# Fitting an antibody to the serine loop of Excisionase

A leucine flanked by serines, in a short loop between helices, marks this site on Excisionase. Our binder is an antibody Fv, with chains VH and VL numbered sequentially.

Target: MPSLTDRIEAIERAIAEQQRMIDLMVENQEVREFVPLSQAAIALSLSNEWLRIKIKDAKAFPKQSPYKEGIHWKQVQRGDSFRYLINIREWGKL

Starting design: VH: QVQLVESGGGVVQPGRSLRLSCAASGFTFSNGNMHWVRQAPGKGLEWVAVIILVLNIKSYIESVKGRFTISRDNSKNTLYLQMNSLRVEDTAVYYCALKYNPNDKIAFNWGQGTLVTVSS VL: DVVMTQSPLSLAVTLGQPASISCRSTQSLKLLNAPDGLNWFQQRPGQSPRRLIYKDSTRDSGVPDRFSGSESGTDFTLKISRVEAEDVGLYYCMQLTLRSGTFGQGTKVEIK

The predicted pose of the binder on its target:
């Protein structure tokens, strides 16, 4: 026969699981696209320099890099220069 | 400025559950990576779990998968670790830790820890 | 899986003398999604850990310059140029990706 403690713990586990499902649904709605590299750095707690180095390496050696253009990052034209965009969700999965 | 305070530790029997909390202050849950790290008495540090806050992506060491769940409540600025089916080898001080990027200088902060003892 | 191996596991040092702790990774941290490179943590007796070094050799805020870190491939070293009494404790190397982390076994530093 489950004790009161066992029943409370089961309820707590069920609440935690439900919260996990809710968090996943909210996350899937909020992060869907490429964002500027500086925003990705803040969001994922990475340095700007580190991200730029990884993209540079991926451009030079695409087969060796886990960071694929069009999936994790892309380069876009802004006037006379380029900037990098990061897919935060795909990058965070690695 | 950032402070992390763990709570919820205690003595429980094997097979029971326990929920740990980590209350954060000086930092609002929006960006950052939060971790649980444990240290068995007289032993070394062991990384347990992470949540990437902005993505709600969670990862665990193999030995706790299916038993432990990391989560958070943004309205309370609190991180949780739900620990189910506890084993004697889960006995440890549990620390929460925060990695975040305030100024392109990656910060890493630790809480004080909370003791979990799993024994018959 | 990445294994981090520290040596020595215990180190007794005379005050004012240098100390050196080694950490080896089974995989290149550059090939991992390990944006912080190698991290070094200090845990004084009875206290929570604190970070000393990240990105192999960058000192964290408030860390004295007697602490330095270096890297050669998969080999990493933490050096204390002149050990002080407050340096007694446990030292851990750690690799940390976005989704996992691995500590070395730890090195106990004590004054002889």
């Amino acid at each position: 026969m489950p004790s009161l403690t066992d029943r409370i713990e089961a309820i707590e586990r069920a609440i935690a699981e439900q919260q996990r499902m809710i968090d996943l649904m909210v996350e899937n709605q909020e992060v869907r696209e490429f964002v500027p590299l500086s925003q990705a750095a803040i969001a994922l707690s990475l340095s700007n320099e580190w991200l730029r180095i990884k993209i540079k390496d991926a451009k030079a050696f695409p087969k060796q890099s886990p960071y694929k253009e069009g999936i994790h990052w892309k380069q876009v034209q802004r006037g006379d220069s380029f900037r990098y965009l990061i897919n935060i969700r795909e990058w965070g999965k690695l | 400025q950032v402070q992390l305070v763990e709570s919820g530790g205690g003595v429980v029997q094997p097979g029971r559950s326990l929920r740990l909390s980590c209350a954060a202050s000086g930092f609002t849950f929006s960006n950052g990576n939060m971790h649980w790290v444990r240290q068995a008495p007289g032993k070394g540090l062991e990384w347990v779990a992470v949540i990437i806050l902005v993505l709600n992506i969670k990862s665990y060491i193999e030995s706790v998968k299916g038993r432990f769940t990391i989560s958070r409540d943004n309205s309370k600025n609190t991180l949780y670790l739900q620990m189910n089916s506890l084993r004697v080898e889960d006995t440890a001080v549990y620390y929460c830790a925060l990695k975040y990027n305030p100024n392109d200088k990656i910060a890493f902060n630790w809480g004080q820890g909370t003791l979990v003892t799993v024994s018959s | 899986d990445v294994v981090m191996t520290q040596s020595p596991l215990s180190l007794a040092v005379t005050l004012g003398q240098p100390a050196s702790i080694s950490c080896r990774s089974t995989q290149s941290l550059k090939l991992l999604n390990a944006p912080d490179g190698l991290n070094w943590f200090q845990q004084r007796p009875g206290q929570s850990p604190r970070r000393l070094i990240y990105k192999d050799s960058t000192r964290d805020s408030g860390v004295p310059d007697r602490f330095s870190g270096s890297e050669s491939g998969t080999d990493f070293t933490l050096k204390i140029s002149r050990v002080e009494a407050e340096d007694v404790g446990l030292y851990y190397c750690m690799q940390l990706t976005l989704r996992s982390g691995t500590f070395g076994q730890g090195t106990k530093v004590e004054i002889k």

Every structure and binding effect here comes from computation, not experiment. Each mutant is built on the incumbent, the best design so far, and compared with it.

## The serine loop and its neighbouring helices

Q: VH N31 rests against target I42, while VH G32 grazes target A43 and S45. Where is the N31V, G32M mutant predicted to stand?

A: Behind the incumbent. V31 adds target Q19 and I22 and a backbone hydrogen bond to S45, but M32 contributes little and VL L98 leaves target L46. That loss may outweigh the gains.

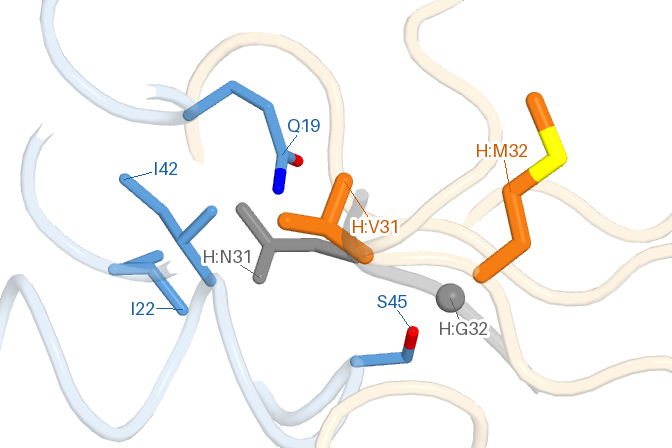
VH N31V and G32M near target Q19, I22, I42 and S45, with old side chains gray, new ones orange and target residues blue. Throughout, dashed lines are the polar contacts of just the one model drawn; the description keeps to bonds found in a majority of the models.

Q: VH N33 hydrogen-bonds to the backbone of target L44, and VH L55 nestles against target V31, I88 and R89. How would predicted binding shift with N33Y and L55Y?

A: It would likely weaken sharply. No reliable complex emerges, and either ring might be too bulky.

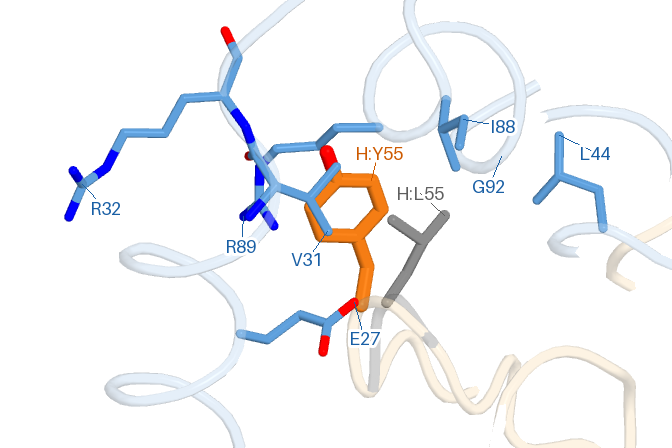
VH L55Y amid target V31, I88 and R89.

Q: VL L98 leans on target L46. Does VL L98G, with VH L55F at the target's I88 patch, undermine predicted binding?

A: Yes. F55 keeps target I88 and R89, trading V31 for L44 and G92, while G98 loses contact. The binder shifts, and VH N33 and K99 lose their hydrogen bonds to the target. Either change could be responsible.

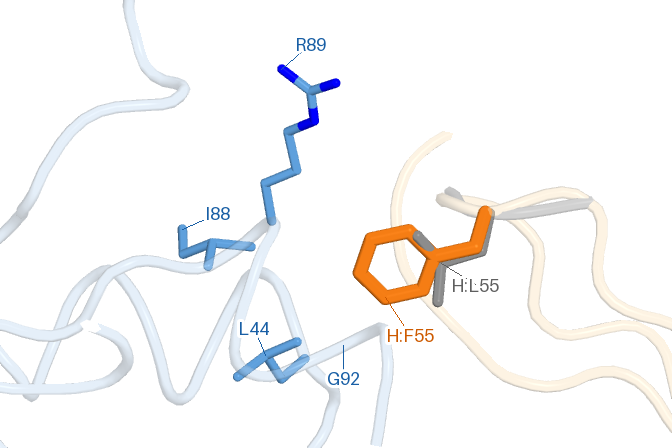
VH L55F beside target L44, I88, R89 and G92.

Q: VH D104 touches target S47 and hydrogen-bonds to N48, VH N33 holds the target backbone, and VH N56 has no steady partner. Is the N33W, N56Y, D104L mutant expected to bind worse?

A: Yes, far worse, with no dependable placement. Leucine cannot make aspartate's side-chain hydrogen bonds, one possible cause among several.

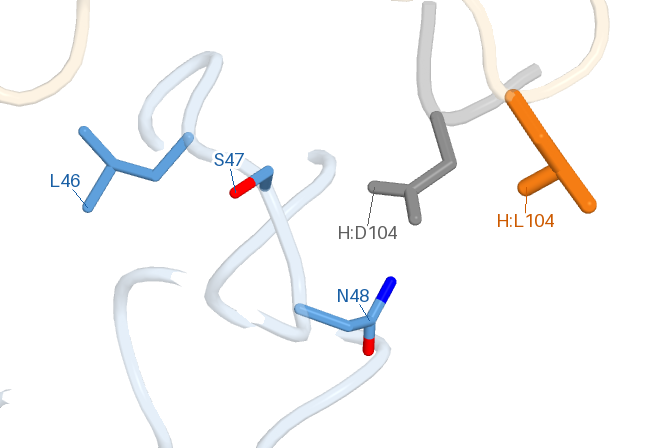
VH D104L near target L46, S47 and N48.

Q: VH K58 makes no lasting contact, unlike VH L55 against target V31, I88 and R89. Predicted gain, loss or no change from L55W and K58E?

A: A large loss, leaving the binding position uncertain. Every mutant with a ring at VH 55 falls behind, which suggests leucine fits better, though each carries other changes.

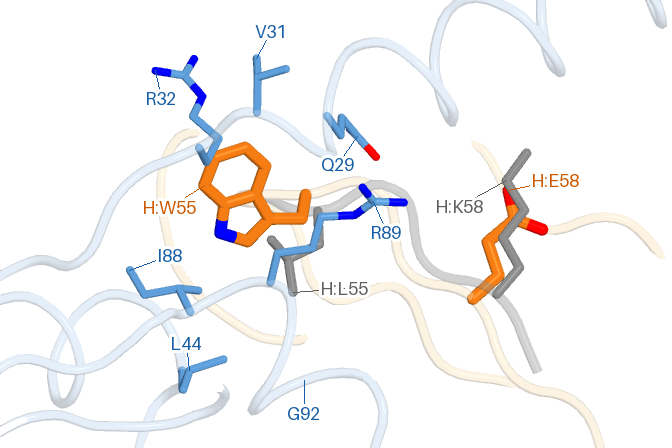
VH L55W and K58E with target V31, I88 and R89.

## Target A43 and the leucine at the centre

Q: VH V54 touches target A43, and VH S30 has no steady contact. Where do predictions place the S30K, V54F mutant?

A: Ahead, so both changes carry forward. F54 keeps target A43 and reaches I88, while K30 finds no stable partner. The added hydrophobic contact might help, but its effect is not isolated.

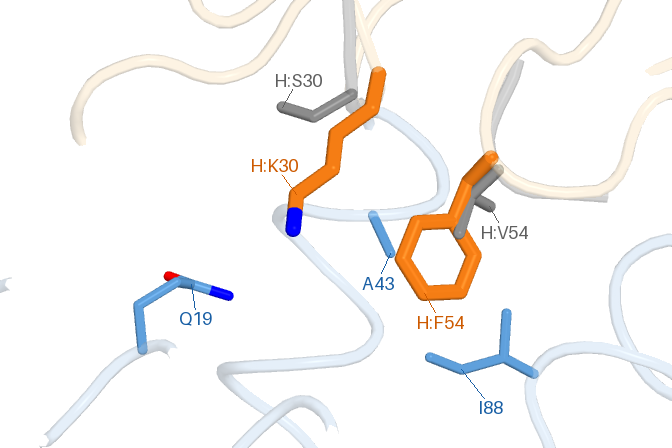
VH V54F and S30K with target Q19, A43 and I88.

Q: VL L98 meets target L46, and VL R99 hydrogen-bonds to the backbone of target K93. How would modelled binding shift with L98Y and R99T?

A: It would probably fall steeply, and no convincing complex forms. Tyrosine may crowd the loop, and threonine lacks arginine's reach.

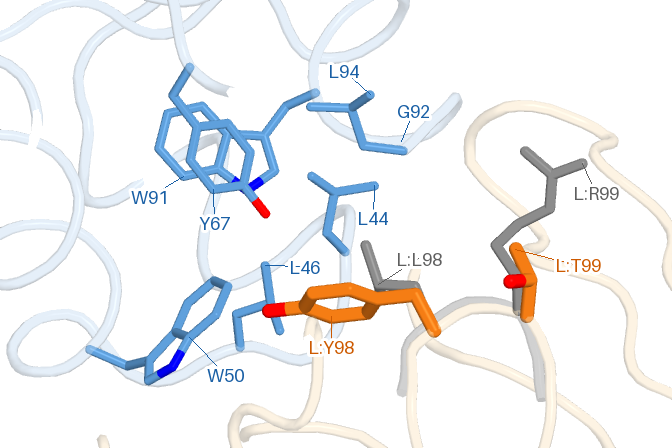
VL L98Y and R99T near target L46, W50 and W91.

Q: VH G32 skims target S45, VH N33 bonds to target L44, and VL P35 lies against target L46 and W50. Do VH G32H, VH N33D and VL P35I undermine predicted binding?

A: Yes, severely, and the placement becomes unreliable. Aspartate lacks asparagine's hydrogen-bond donor, while the other changes add bulk where backbone shape may matter.

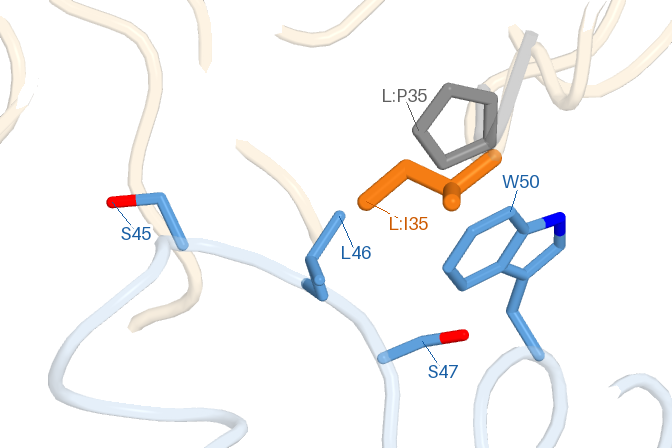
VL P35I beside target L46 and W50.

Q: VH N31 touches target I42 and now hydrogen-bonds to S45 through its own backbone. VL A34 brushes target W50. Is VH N31D with VL A34K expected to bind worse?

A: Yes, much worse, without a trustworthy arrangement. Both put charges beside hydrophobic residues, where shedding water could be costly.

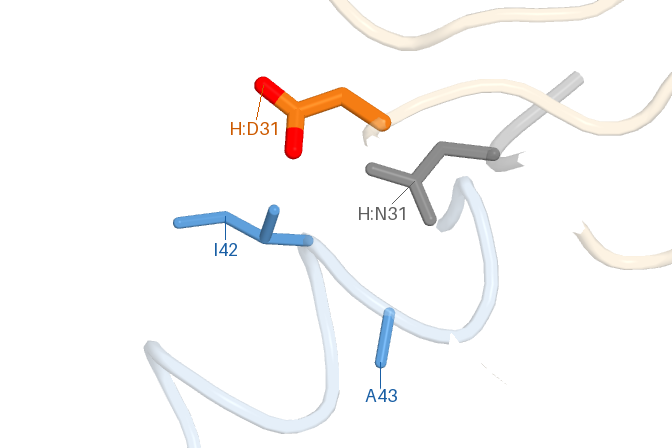
VH N31D near target I42 and A43.

## CDR-H3 and the loop's backbone

Q: VH N101 touches target S45 and hydrogen-bonds to the backbone of L46, while VL K30 grazes target K54. Predicted gain, loss or no change from VH N101S and VL K30Y?

A: Loss. Y30 hydrogen-bonds to target K54 and D57, but S101, perhaps too short, drops the L46 bond. VL N33 also loses its contact with target W50 and its bond to Y67. Gains at the rim apparently do not compensate.

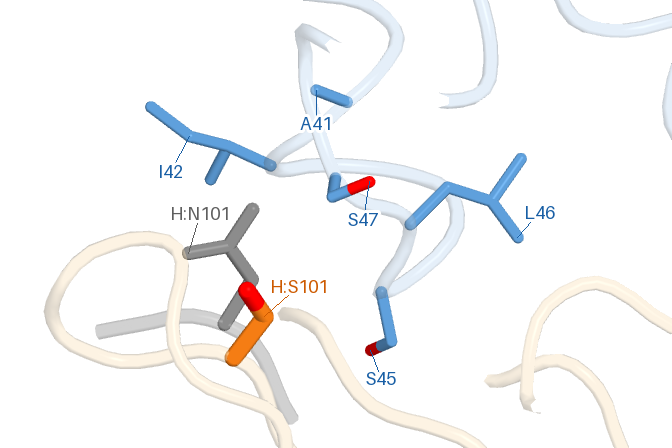
VH N101S beside target S45, L46 and S47.

Q: VH N33 and N101 bond to the backbone of target L44 and L46, and VH I52 just reaches target L44 and G92. Where is the N33R, I52F, N101D mutant predicted to stand?

A: Far behind, with no credible placement. Charging both asparagine positions may disrupt their backbone bonds, though the new ring could also interfere.

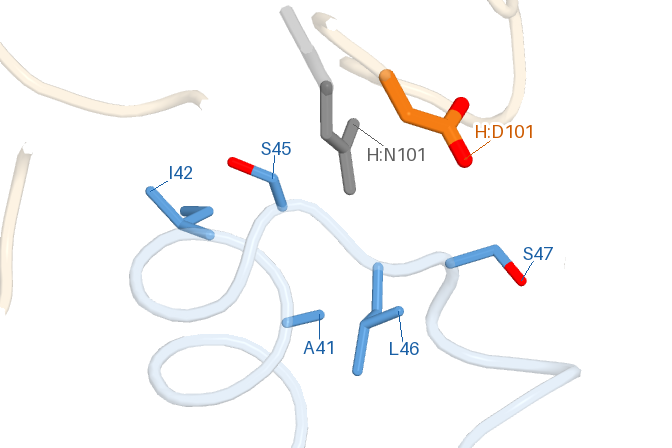
VH N101D near target S45, L46 and S47.

Q: VH F54 contacts target A43 and I88, VH Y100 grazes target S45, and VH P102 has no steady partner. How would predicted binding shift with F54V, Y100T and P102L?

A: It would probably strengthen, and this mutant becomes the incumbent. V54 gives up target I88, so that contact is dispensable here. T100 and L102 add no contacts, but VH N101 gains target A41 and I42, and VH N31 exchanges its bond to target S45 for contact with A43. Perhaps CDR-H3 settles into a better shape.

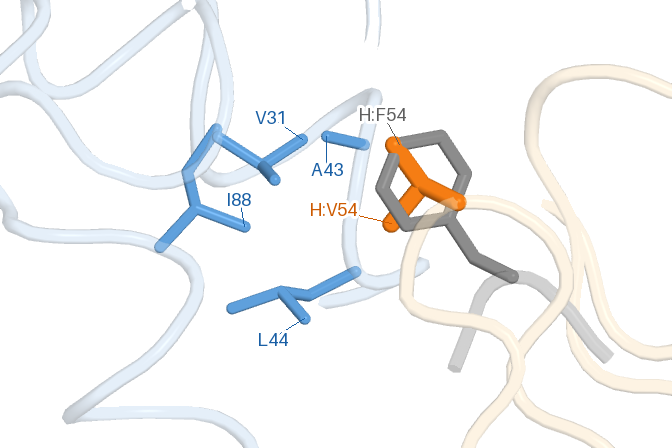
VH F54V with target A43 and I88.

Q: VH N101 now meets target A41, I42, S45 and L46, while VL P35 and L98 flank that leucine. Do VH N101K, VL P35D and VL L98A undermine predicted binding?

A: Yes, badly, and no reliable complex appears. Added charges and a shortened side chain plausibly spoil the hydrophobic surroundings of target L46.

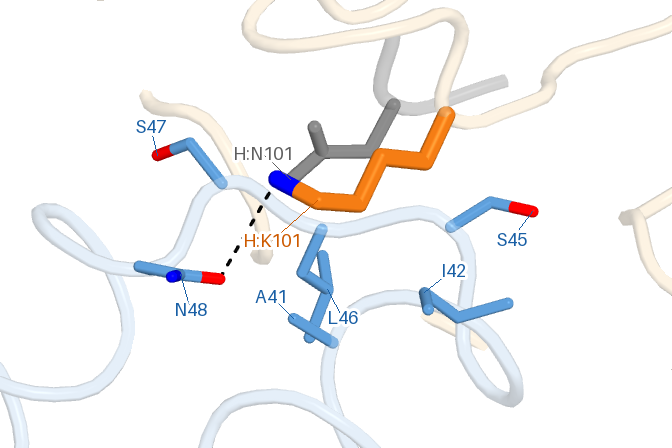
VH N101K near target A41, I42, S45 and L46.

## Around target L44, L46 and W50

Q: VH I106 and VL L98 both press against target L46. Is the I106N, L98M mutant expected to bind worse?

A: Yes, far worse. N106 loses contact and M98 moves to target L44. CDR-H1 gains polar contacts, including a salt bridge from VH K30 to target D23, but VH N33 and K99 lose their hydrogen bonds to the loop. Uncovering target L46 is a likely cost.

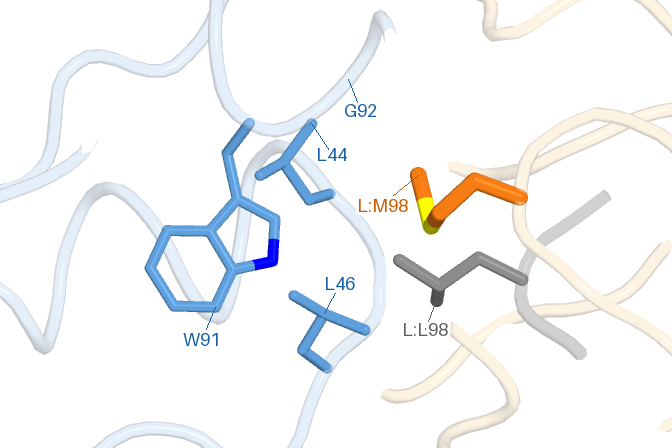
VL L98M near target L44, L46 and W91.

Q: VH I52 lightly touches target L44 and G92. VL N33 lies against target W50 and Y67 and hydrogen-bonds to K54 and Y67. Predicted gain, loss or no change from VH I52W and VL N33I?

A: A large loss. The binder shifts, with W52 against target L44 and I33 against target L94, and VH N33 switches its bond from target L44 to S45. These hydrophobic contacts seem a poor substitute for the lost polar network.

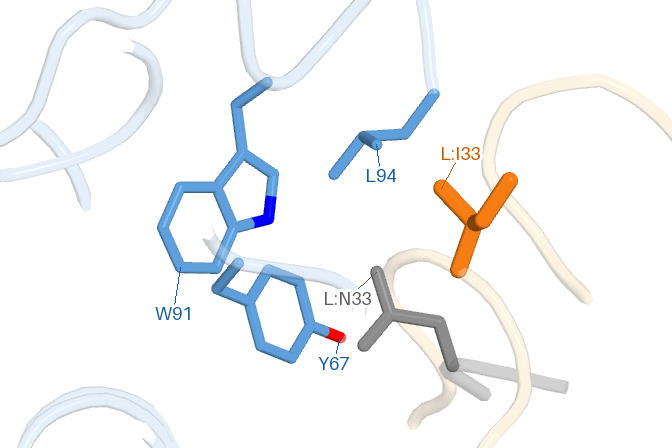
VL N33I with target Y67, W91 and L94.

Q: VH N33 bonds to the backbone of target L44, and VH K99 touches target S45, bonding to it through its own backbone. Where is the N33Q, K99R mutant predicted to stand?

A: About level, so the incumbent stays. Q33 preserves the L44 bond and R99 bonds to the backbone of target S45, with contacts gained and lost elsewhere. Glutamine keeps a neutral amide, which may explain why this mutant holds up when those with tyrosine, tryptophan, aspartate or arginine there do not.

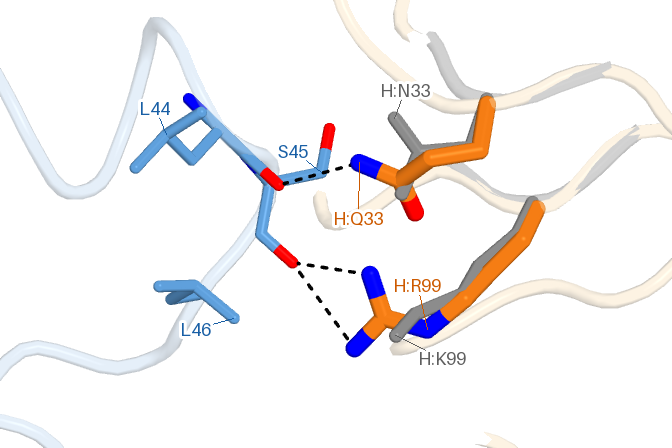
VH K99R and N33Q beside target L44, S45 and L46.

## What this target wants

The best design carries VH S30K, Y100T and P102L, with VH 54 back to valine. It is predicted to bind far better than the start, with moderate confidence in the interface.

Final design: VH: QVQLVESGGGVVQPGRSLRLSCAASGFTFKNGNMHWVRQAPGKGLEWVAVIILVLNIKSYIESVKGRFTISRDNSKNTLYLQMNSLRVEDTAVYYCALKTNLNDKIAFNWGQGTLVTVSS VL: DVVMTQSPLSLAVTLGQPASISCRSTQSLKLLNAPDGLNWFQQRPGQSPRRLIYKDSTRDSGVPDRFSGSESGTDFTLKISRVEAEDVGLYYCMQLTLRSGTFGQGTKVEIK

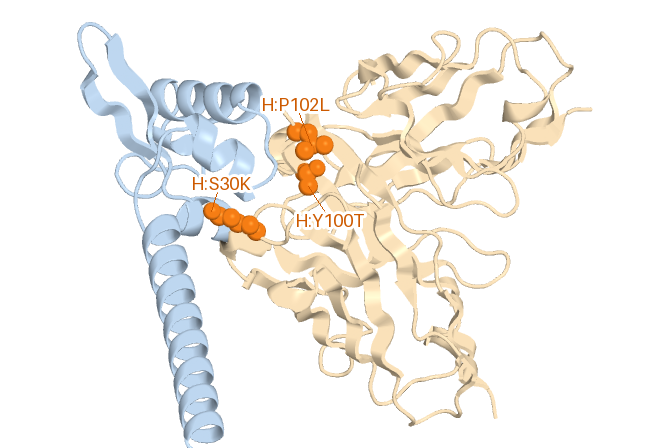
The final complex, with the target pale blue, the binder pale orange and side chains differing from the start as orange spheres.

The predictions favor hydrophobic cover for target L46 from VH I106, VL P35 and VL L98. Around it they favor hydrogen bonds: a neutral amide at VH 33 for the target L44 backbone, VH N101 for the L46 backbone, VH K99 or possibly arginine for S45, and VH D104 for N48. Farther out, they favor VH L55 against target V31, I88 and R89, VL N33 for target K54 and Y67, and VL R99 for the target K93 backbone.

They argue against rings at VH 33, 52 and 55, new charges beside the loop, and trading central contacts for peripheral ones. None of the retained changes grips the target directly, so neighbouring positions seem worth exploring. Because changes always come in groups, these preferences for individual positions remain inferences.